Designing a nanobody against a Bacillus YqzL family protein

The target is a YqzL family protein from Bacillus, or possibly one domain of it.

Target sequence: MNSDSLKQEFIKEFVDDTILQMKEGAKQEFKGYVYLNGEFRKDSRIVEEQEVRDYIYQFWSSGTFSLWK

Starting nanobody: QVQLQESGGGLVQAGDSLRLSCTTSGSSFIILLMGWFRQAPGEEREFGASILKRGLTDYADSVKGRFTISRDNAKNTVYLQMNSLKAEDTAVYYCAADARRRYNPRLSDNYWGQGTQVTVSS

Here is the predicted structure of the unmutated complex.
């Protein structure tokens, strides 16, 4: 398997988990994004879930990342 | 802390099959990637197979087509089905987890089971 493909899929699954944790209330916020009353928000503005997913993905995929350290 | 418990090793004849199991417990980490590594006498531990939580798999060339990794997320269990075993598959097999800190995938620790011996006689 191409290691970049595996890393991309790993990050996508990590984003899924982070979103779930926010919806379940286990995670309060991510970089100003919050989940309150069934809605994602940034600085009190309602945002779509996909915006939050894209932000989290870009945040983690932009740096050095290794599997099986 | 993450604890991994392996089972299913043993002594078999060349051409036989074995199925290894690994159950995880106790975790404040996110574990998305699990796998099997192996270590033959006098050699370094080497990658065998891995699986992501959603099922994407990866295999070392030496086991492709003969070994199949799978997982049952409800049971926190990963399996390695080993078919067409050869003498060169003789090794201690280790279950492994790539455990990440919650909300930071760059902070990780690898966790390992105790190992289970697989011996393939010719």
């Amino acid at each position: 398997m191409n290691s970049d493909s595996l890393k991309q899929e790993f990050i996508k699954e990590f984003v899924d988990d982070t979103i779930l944790q926010m919806k379940e209330g286990a995670k309060q916020e991510f970089k100003g994004y919050v989940y309150l009353n069934g809605e994602f928000r940034k600085d009190s503005r309602i945002v779509e879930e996909q915006e939050v997913r894209d932000y989290i993905y870009q945040f983690w995929s932009s740096g050095t990342f290794s599997l099986w350290k | 802390q993450v604890q991994l418990q392996e089972s299913g090793g043993g002594l078999v004849q060349a051409g036989d099959s074995l199925r290894l199991s690994c159950t995880t417990s106790g975790s404040s980490f996110i574990i998305l990637l699990m796998g099997w590594f192996r270590q033959a006498p006098g050699e370094e531990r080497e990658f065998g197979a891995s699986i992501l939580k959603r099922g994407l798999t990866d295999y070392a060339d030496s086991v492709k087509g003969r070994f199949t990794i799978s997982r049952d997320n409800a049971k926190n269990t990963v399996y390695l089905q080993m078919n067409s075993l050869k003498a060169e598959d003789t090794a201690v097999y280790y279950c492994a987890a790539d455990a990440r800190r919650r909300y930071n995938p760059r902070l990780s620790d690898n966790y390992w089971g105790q190992g289970t011996q697989v011996t393939v006689s010719s």

Residues are numbered sequentially along each chain, not by an antibody convention. The target's site combines helical residues, including hydrophobic L6, F10, F14 and W60 and acidic E9, E13, D16 and D17, with loop residues such as F65, L67 and W68. All structures and outcomes here are computed, not measured, and real binding may differ. Each trial mutates the parent sequence, the best design so far.

1. T57->L with P105->Q, compared with the parent sequence, produces much looser predicted binding. In the parent, CDR2's T57 only grazes the target's M1, while CDR3's P105 rests on F14 and W60. The variant has no reliable pose. A polar amide may suit that aromatic patch poorly, though the two mutations cannot be separated.

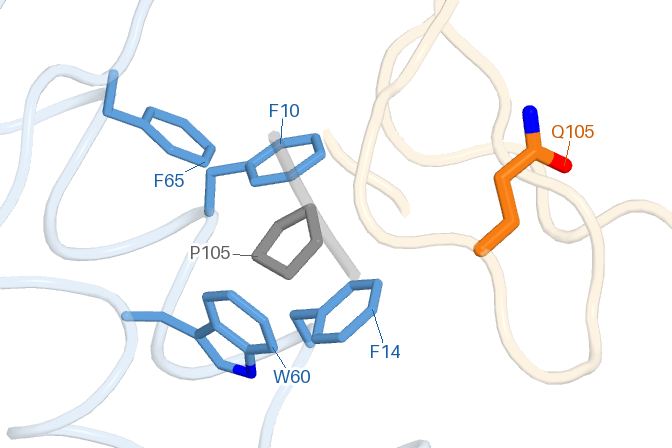
P105->Q overlaid on the parent's pose near F10, F14, W60 and F65, with the old side chain gray, the new one orange and target residues blue. Each close-up shows one of several predicted models, with close polar atoms joined by dashes; only those that persist from model to model count as bonds in the text.

2. Introducing T57->Y and A97->V lowers the binder's predicted affinity. Y57 finds no consistent contact, and CDR3's V97 merely brushes the target's W68, as alanine did. Elsewhere, the binder's S50 gains packing on W68, but its Y103 loses a hydrogen bond to the backbone of target A26. The added bulk seems to buy little.

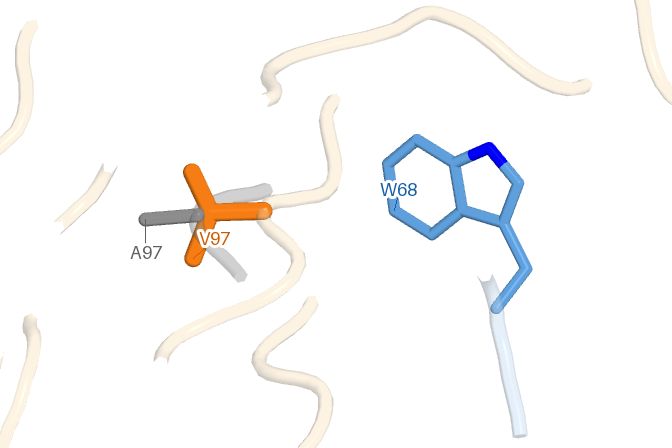
A97->V beside the target's W68.

3. Adding R106->Q and N110->V to CDR3 should make binding tighter. R106 lay against the target's W60, G63 and F65 and hydrogen-bonded to the W60 backbone; Q106 keeps only the F65 packing. V110 retains asparagine's contact with W68 and adds K69. Valine plausibly suits the indole ring and lysine's aliphatic stem, but with the binder's Y103 also losing its bond to A26, the contacts do not fully explain the gain. Both mutations enter the parent sequence.

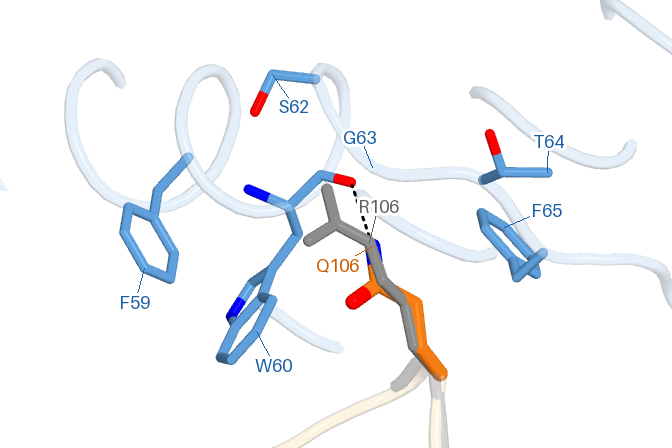
R106->Q near the target's W60, G63, T64 and F65.

4. The M34->Y, D98->E variant is predicted to engage the target much less strongly than the parent sequence does. CDR1's M34 scarcely reaches the target's W68, whereas CDR3's D98 packs against it and hydrogen-bonds to its backbone. The variant cannot be placed with confidence. Glutamate keeps the charge, but its extra methylene may spoil that bond's geometry; the bulky tyrosine could also be responsible.

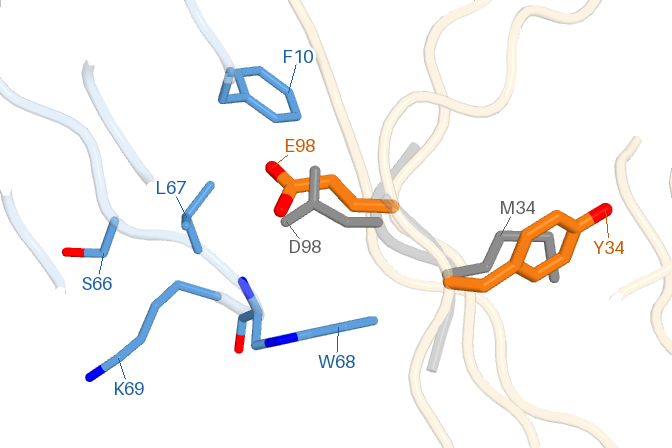
D98->E and M34->Y overlaid on the parent's pose near the target's F10, L67 and W68.

5. Bearing L56->R and P105->L, the binder is expected to bind much more strongly. In CDR2, L56 simply packed on the target's E9. R56 forms a salt bridge with E9, hydrogen-bonds to S5, including its backbone, and packs along S5, L6 and E9. In CDR3, L105 extends proline's contacts with F14 and W60 to F10, I11 and F65. Either change could drive the gain, since one complements an acid and the other appears to fill a hydrophobic pocket. Elsewhere, the binder's D98 gains contact with F10, while its R100 loses F65 and its R102 loses a hydrogen bond to Q21. Both mutations are carried forward.

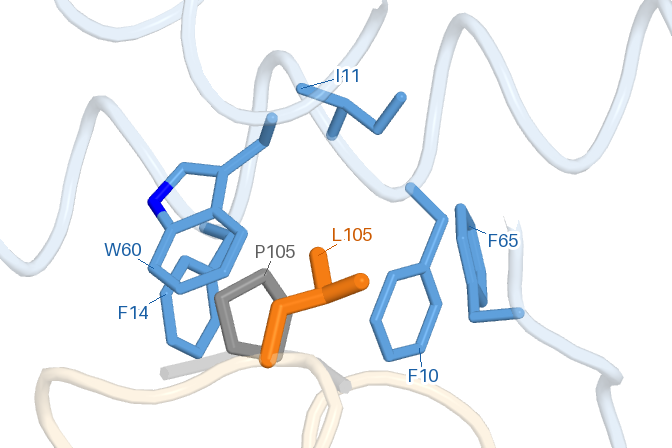
P105->L among the target's F10, I11, F14, W60 and F65.

6. Consider I30->L with D98->E. Relative to the parent sequence, predicted affinity is sharply lowered. In the parent, CDR1's I30 leans on the target's D17, and D98 touches F10 and W68 while bonding to the W68 backbone. No dependable pose emerges. D98->E has now fared badly with different partners, suggesting that aspartate's length matters, although it is never tested alone.

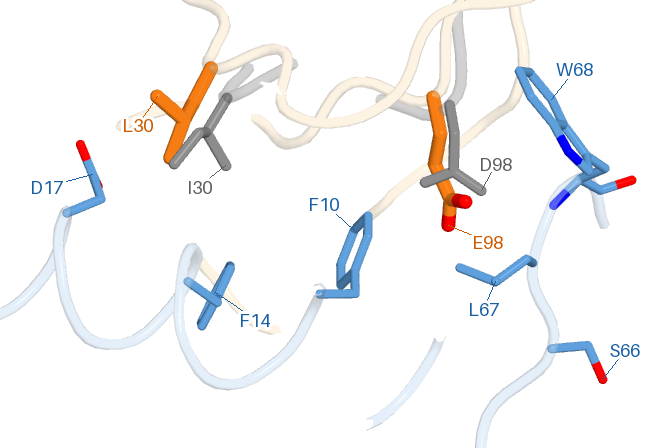
D98->E and I30->L overlaid on the parent's pose near the target's F10, D17 and W68.

7. R100->I with Y103->M produces far looser predicted binding than the parent sequence. In CDR3, R100 packs on the target's F10 and hydrogen-bonds to the S66 backbone, while Y103 lies against Q21 and K27. The variant's placement is uncertain. Isoleucine cannot donate a side-chain hydrogen bond and methionine lacks tyrosine's flat ring, so either loss may matter.

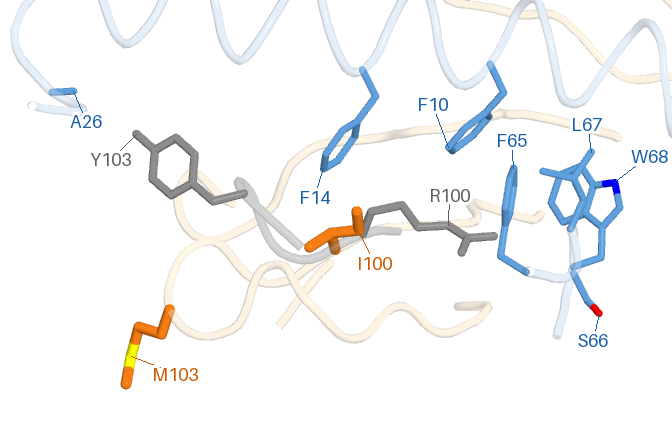
R100->I and Y103->M overlaid on the parent's pose near the target's F10, A26 and S66.

8. Introducing R54->S and D58->P into CDR2 greatly lowers predicted affinity. S54 keeps arginine's backbone hydrogen bond to the target's E13 and adds another bond to it, but gives up the E13 packing and the salt bridge with D16. P58 packs on L6 and F10, where aspartate only skimmed L6. The pose shifts, and the binder's L32 trades F10 and E13 for D17. The new contacts apparently do not repay the losses.

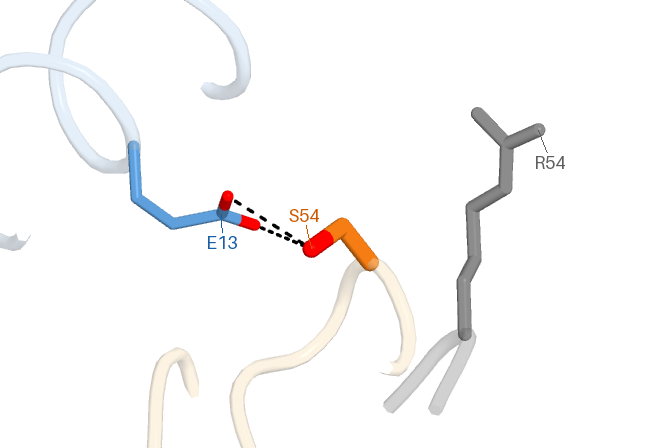
R54->S beside the target's E13, with the parent overlaid on the new pose.

9. Adding G35->R and N104->G should make binding much weaker. In the parent, CDR1's G35 sits at the fringe of the target's W68, and CDR3's N104 packs on W60. The variant has no well-defined pose. Arginine may crowd the space beside W68, while glycine removes a contacting side chain and may loosen the loop.

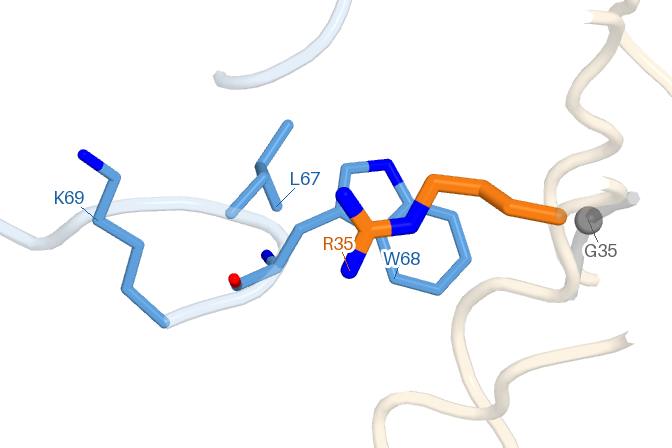
G35->R overlaid on the parent's pose near the target's L67, W68 and K69.

10. The Y103->W, S108->M variant is modelled as engaging the target far less strongly than the parent sequence. W103 gives up tyrosine's packing on the target's Q21 and K27 and only grazes Q28. M108, also in CDR3, exchanges serine's hydrogen bond to the K69 backbone for packing on F10, F14 and W60. The pose shifts, costing the binder's R56 its bond to the S5 backbone. Methionine may be competing for the pocket that L105 fills in the parent.

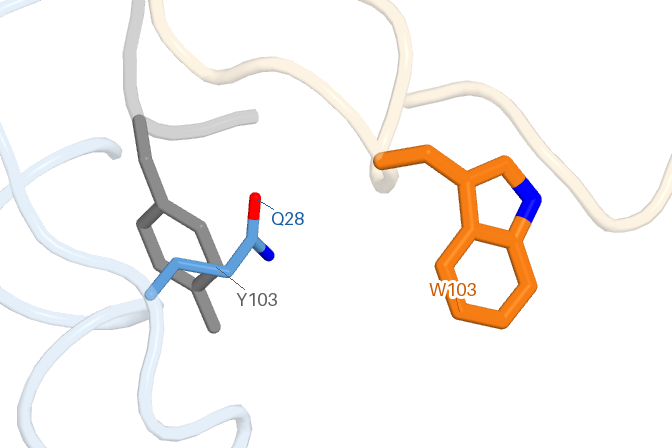
Y103->W near the target's Q28, with the parent overlaid on the new pose.

11. Bearing R54->Q and Y103->Q, the binder is predicted to bind much less strongly. Q54 preserves the backbone bond and packing with the target's E13 but, being neutral, loses the D16 salt bridge. Q103 has no lasting contact in place of Q21 and K27. The binder's R56 also loses L6 and the S5 backbone, so the damage seems to spread beyond the mutated positions.

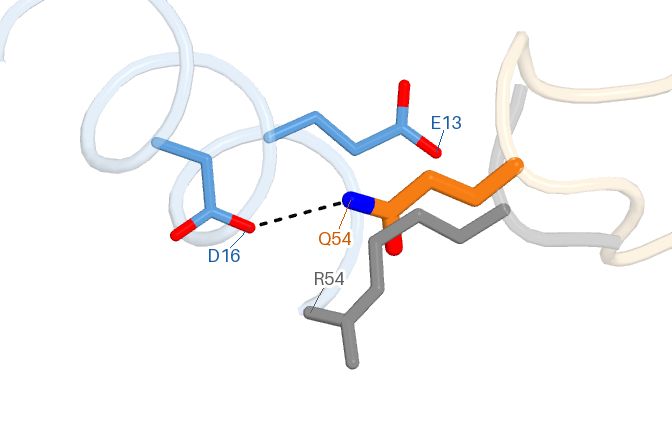
R54->Q near the target's E13 and D16.

12. Consider G35->W with R54->K. Against the parent sequence, expected affinity is greatly lowered, and no convincing pose is found. Tryptophan, like arginine earlier, may be too large for glycine's place near the target's W68. Lysine keeps the charge R54 offers to D16 but has a different reach and bonding geometry. This pairing cannot tell us whether lysine alone would serve.

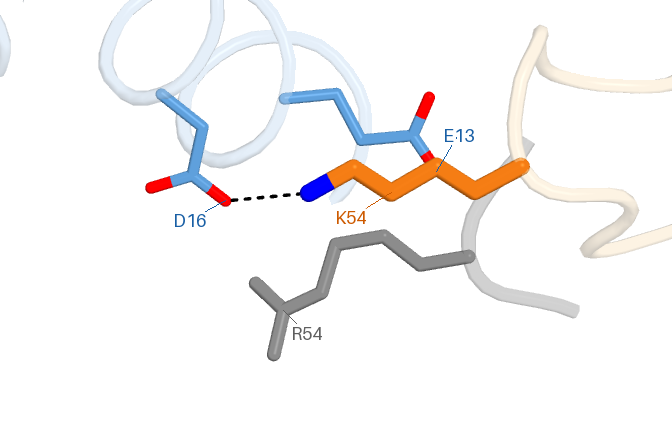
R54->K near the target's E13 and D16.

13. L52->T with Y103->S, compared with the parent sequence, produces much looser modelled binding. CDR2's L52 spans the target's L6, E9, F10 and E13. In the variant's shifted pose, T52 touches only L6 and W68, and S103 keeps no stable contact in place of Q21 and K27. The binder's L33 also loses F10. These smaller, polar side chains probably cover their surfaces too poorly to hold the original orientation.

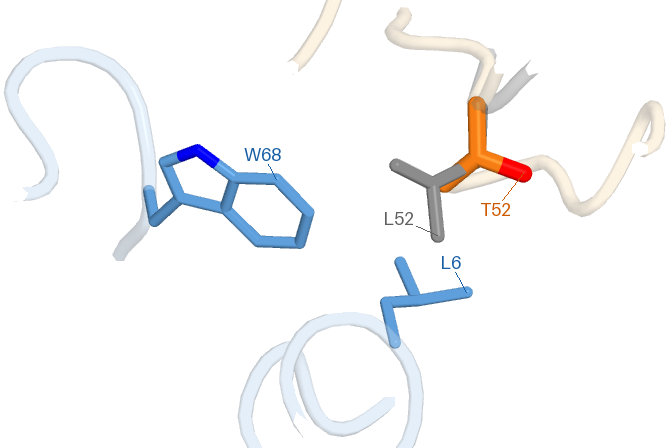
L52->T near the target's L6 and W68, with the parent overlaid on the new pose.

14. Introducing R100->F and R101->I into CDR3 steeply lowers predicted affinity. The binder adopts a different pose, where neither new residue holds a contact. R100's packing on the target's F10 and bond to S66 disappear, as does R101's faint touch on F14. Hydrophobicity alone seems insufficient here, even next to aromatic residues.

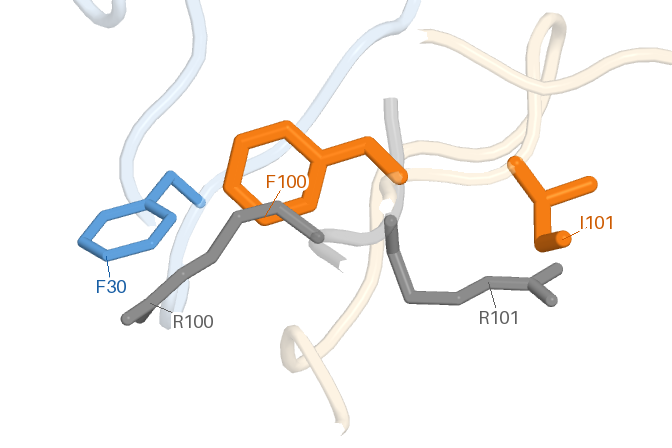
R100->F and R101->I with the target's F30, the parent overlaid on the new pose.

15. Adding L33->W and M34->I to CDR1 should make binding far weaker. In the parent, L33 nestles against the target's F10, L67 and W68, while M34 is marginal to W68. The variant lacks a trustworthy pose. Tryptophan may overfill leucine's space, although isoleucine could also disturb the nanobody's own packing.

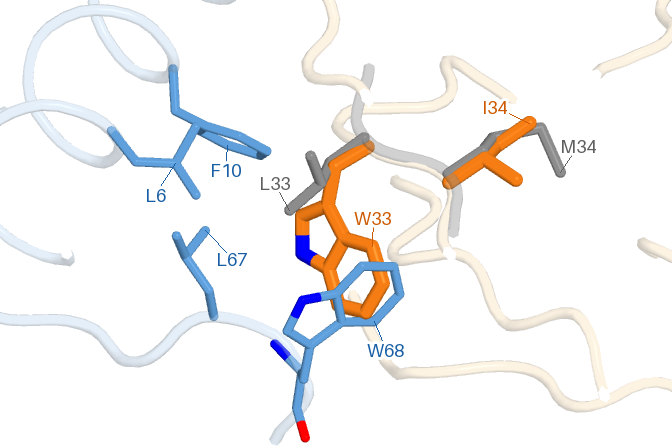
L33->W and M34->I overlaid on the parent's pose near the target's F10, L67 and W68.

16. The L32->R, R100->K variant is expected to engage the target much less strongly than the parent sequence. CDR1's L32 packs on the target's F10, E13 and F14, and the variant yields no secure pose. Arginine brings charge to a largely aromatic surface, which may cost more than nearby E13 can return. Lysine may also fail to reproduce R100's bond to the S66 backbone.

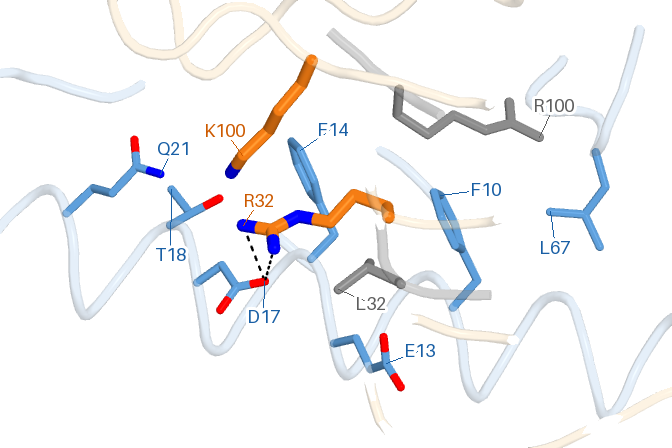
L32->R and R100->K near the target's F10, E13, F14 and D17.

The best design is that of trial 5, carrying L56->R, P105->L, R106->Q and N110->V. Its interface is confidently modelled, and it is predicted to bind much more strongly than the starting nanobody.

Final sequence: QVQLQESGGGLVQAGDSLRLSCTTSGSSFIILLMGWFRQAPGEEREFGASILKRGRTDYADSVKGRFTISRDNAKNTVYLQMNSLKAEDTAVYYCAADARRRYNLQLSDVYWGQGTQVTVSS

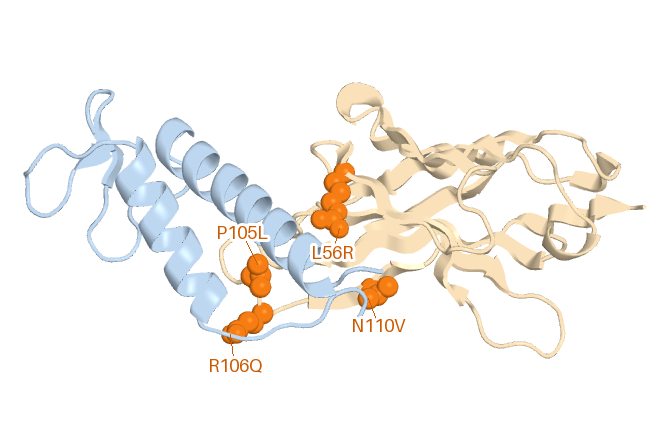
The final complex, with the target pale blue, the binder pale orange and side chains that differ from the start as orange spheres.

The predictions favor medium-sized aliphatic side chains on this target's hydrophobic surfaces. The binder's L32, L33 and L52 surround F10, its L105 meets the pocket of F10, I11, F14, W60 and F65, and its V110 lies on W68 and K69. Along the acidic helix they favor arginine, with binder R56 pairing with E9, R54 with D16 and R102 with D17. The target's terminal loop offers backbone hydrogen bonds: T64 to the binder's Q106, S66 to R100, W68 to D98 and K69 to S108. Tyrosine at binder position 103 appears to suit Q21 and K27.

Because mutations came in pairs, these preferences remain inferences. The predictions argue against bulk at binder positions 33 and 35, polar or charged replacements at 32, 52 and 105, and replacing R54, D98, R100 or Y103, even with chemically similar residues.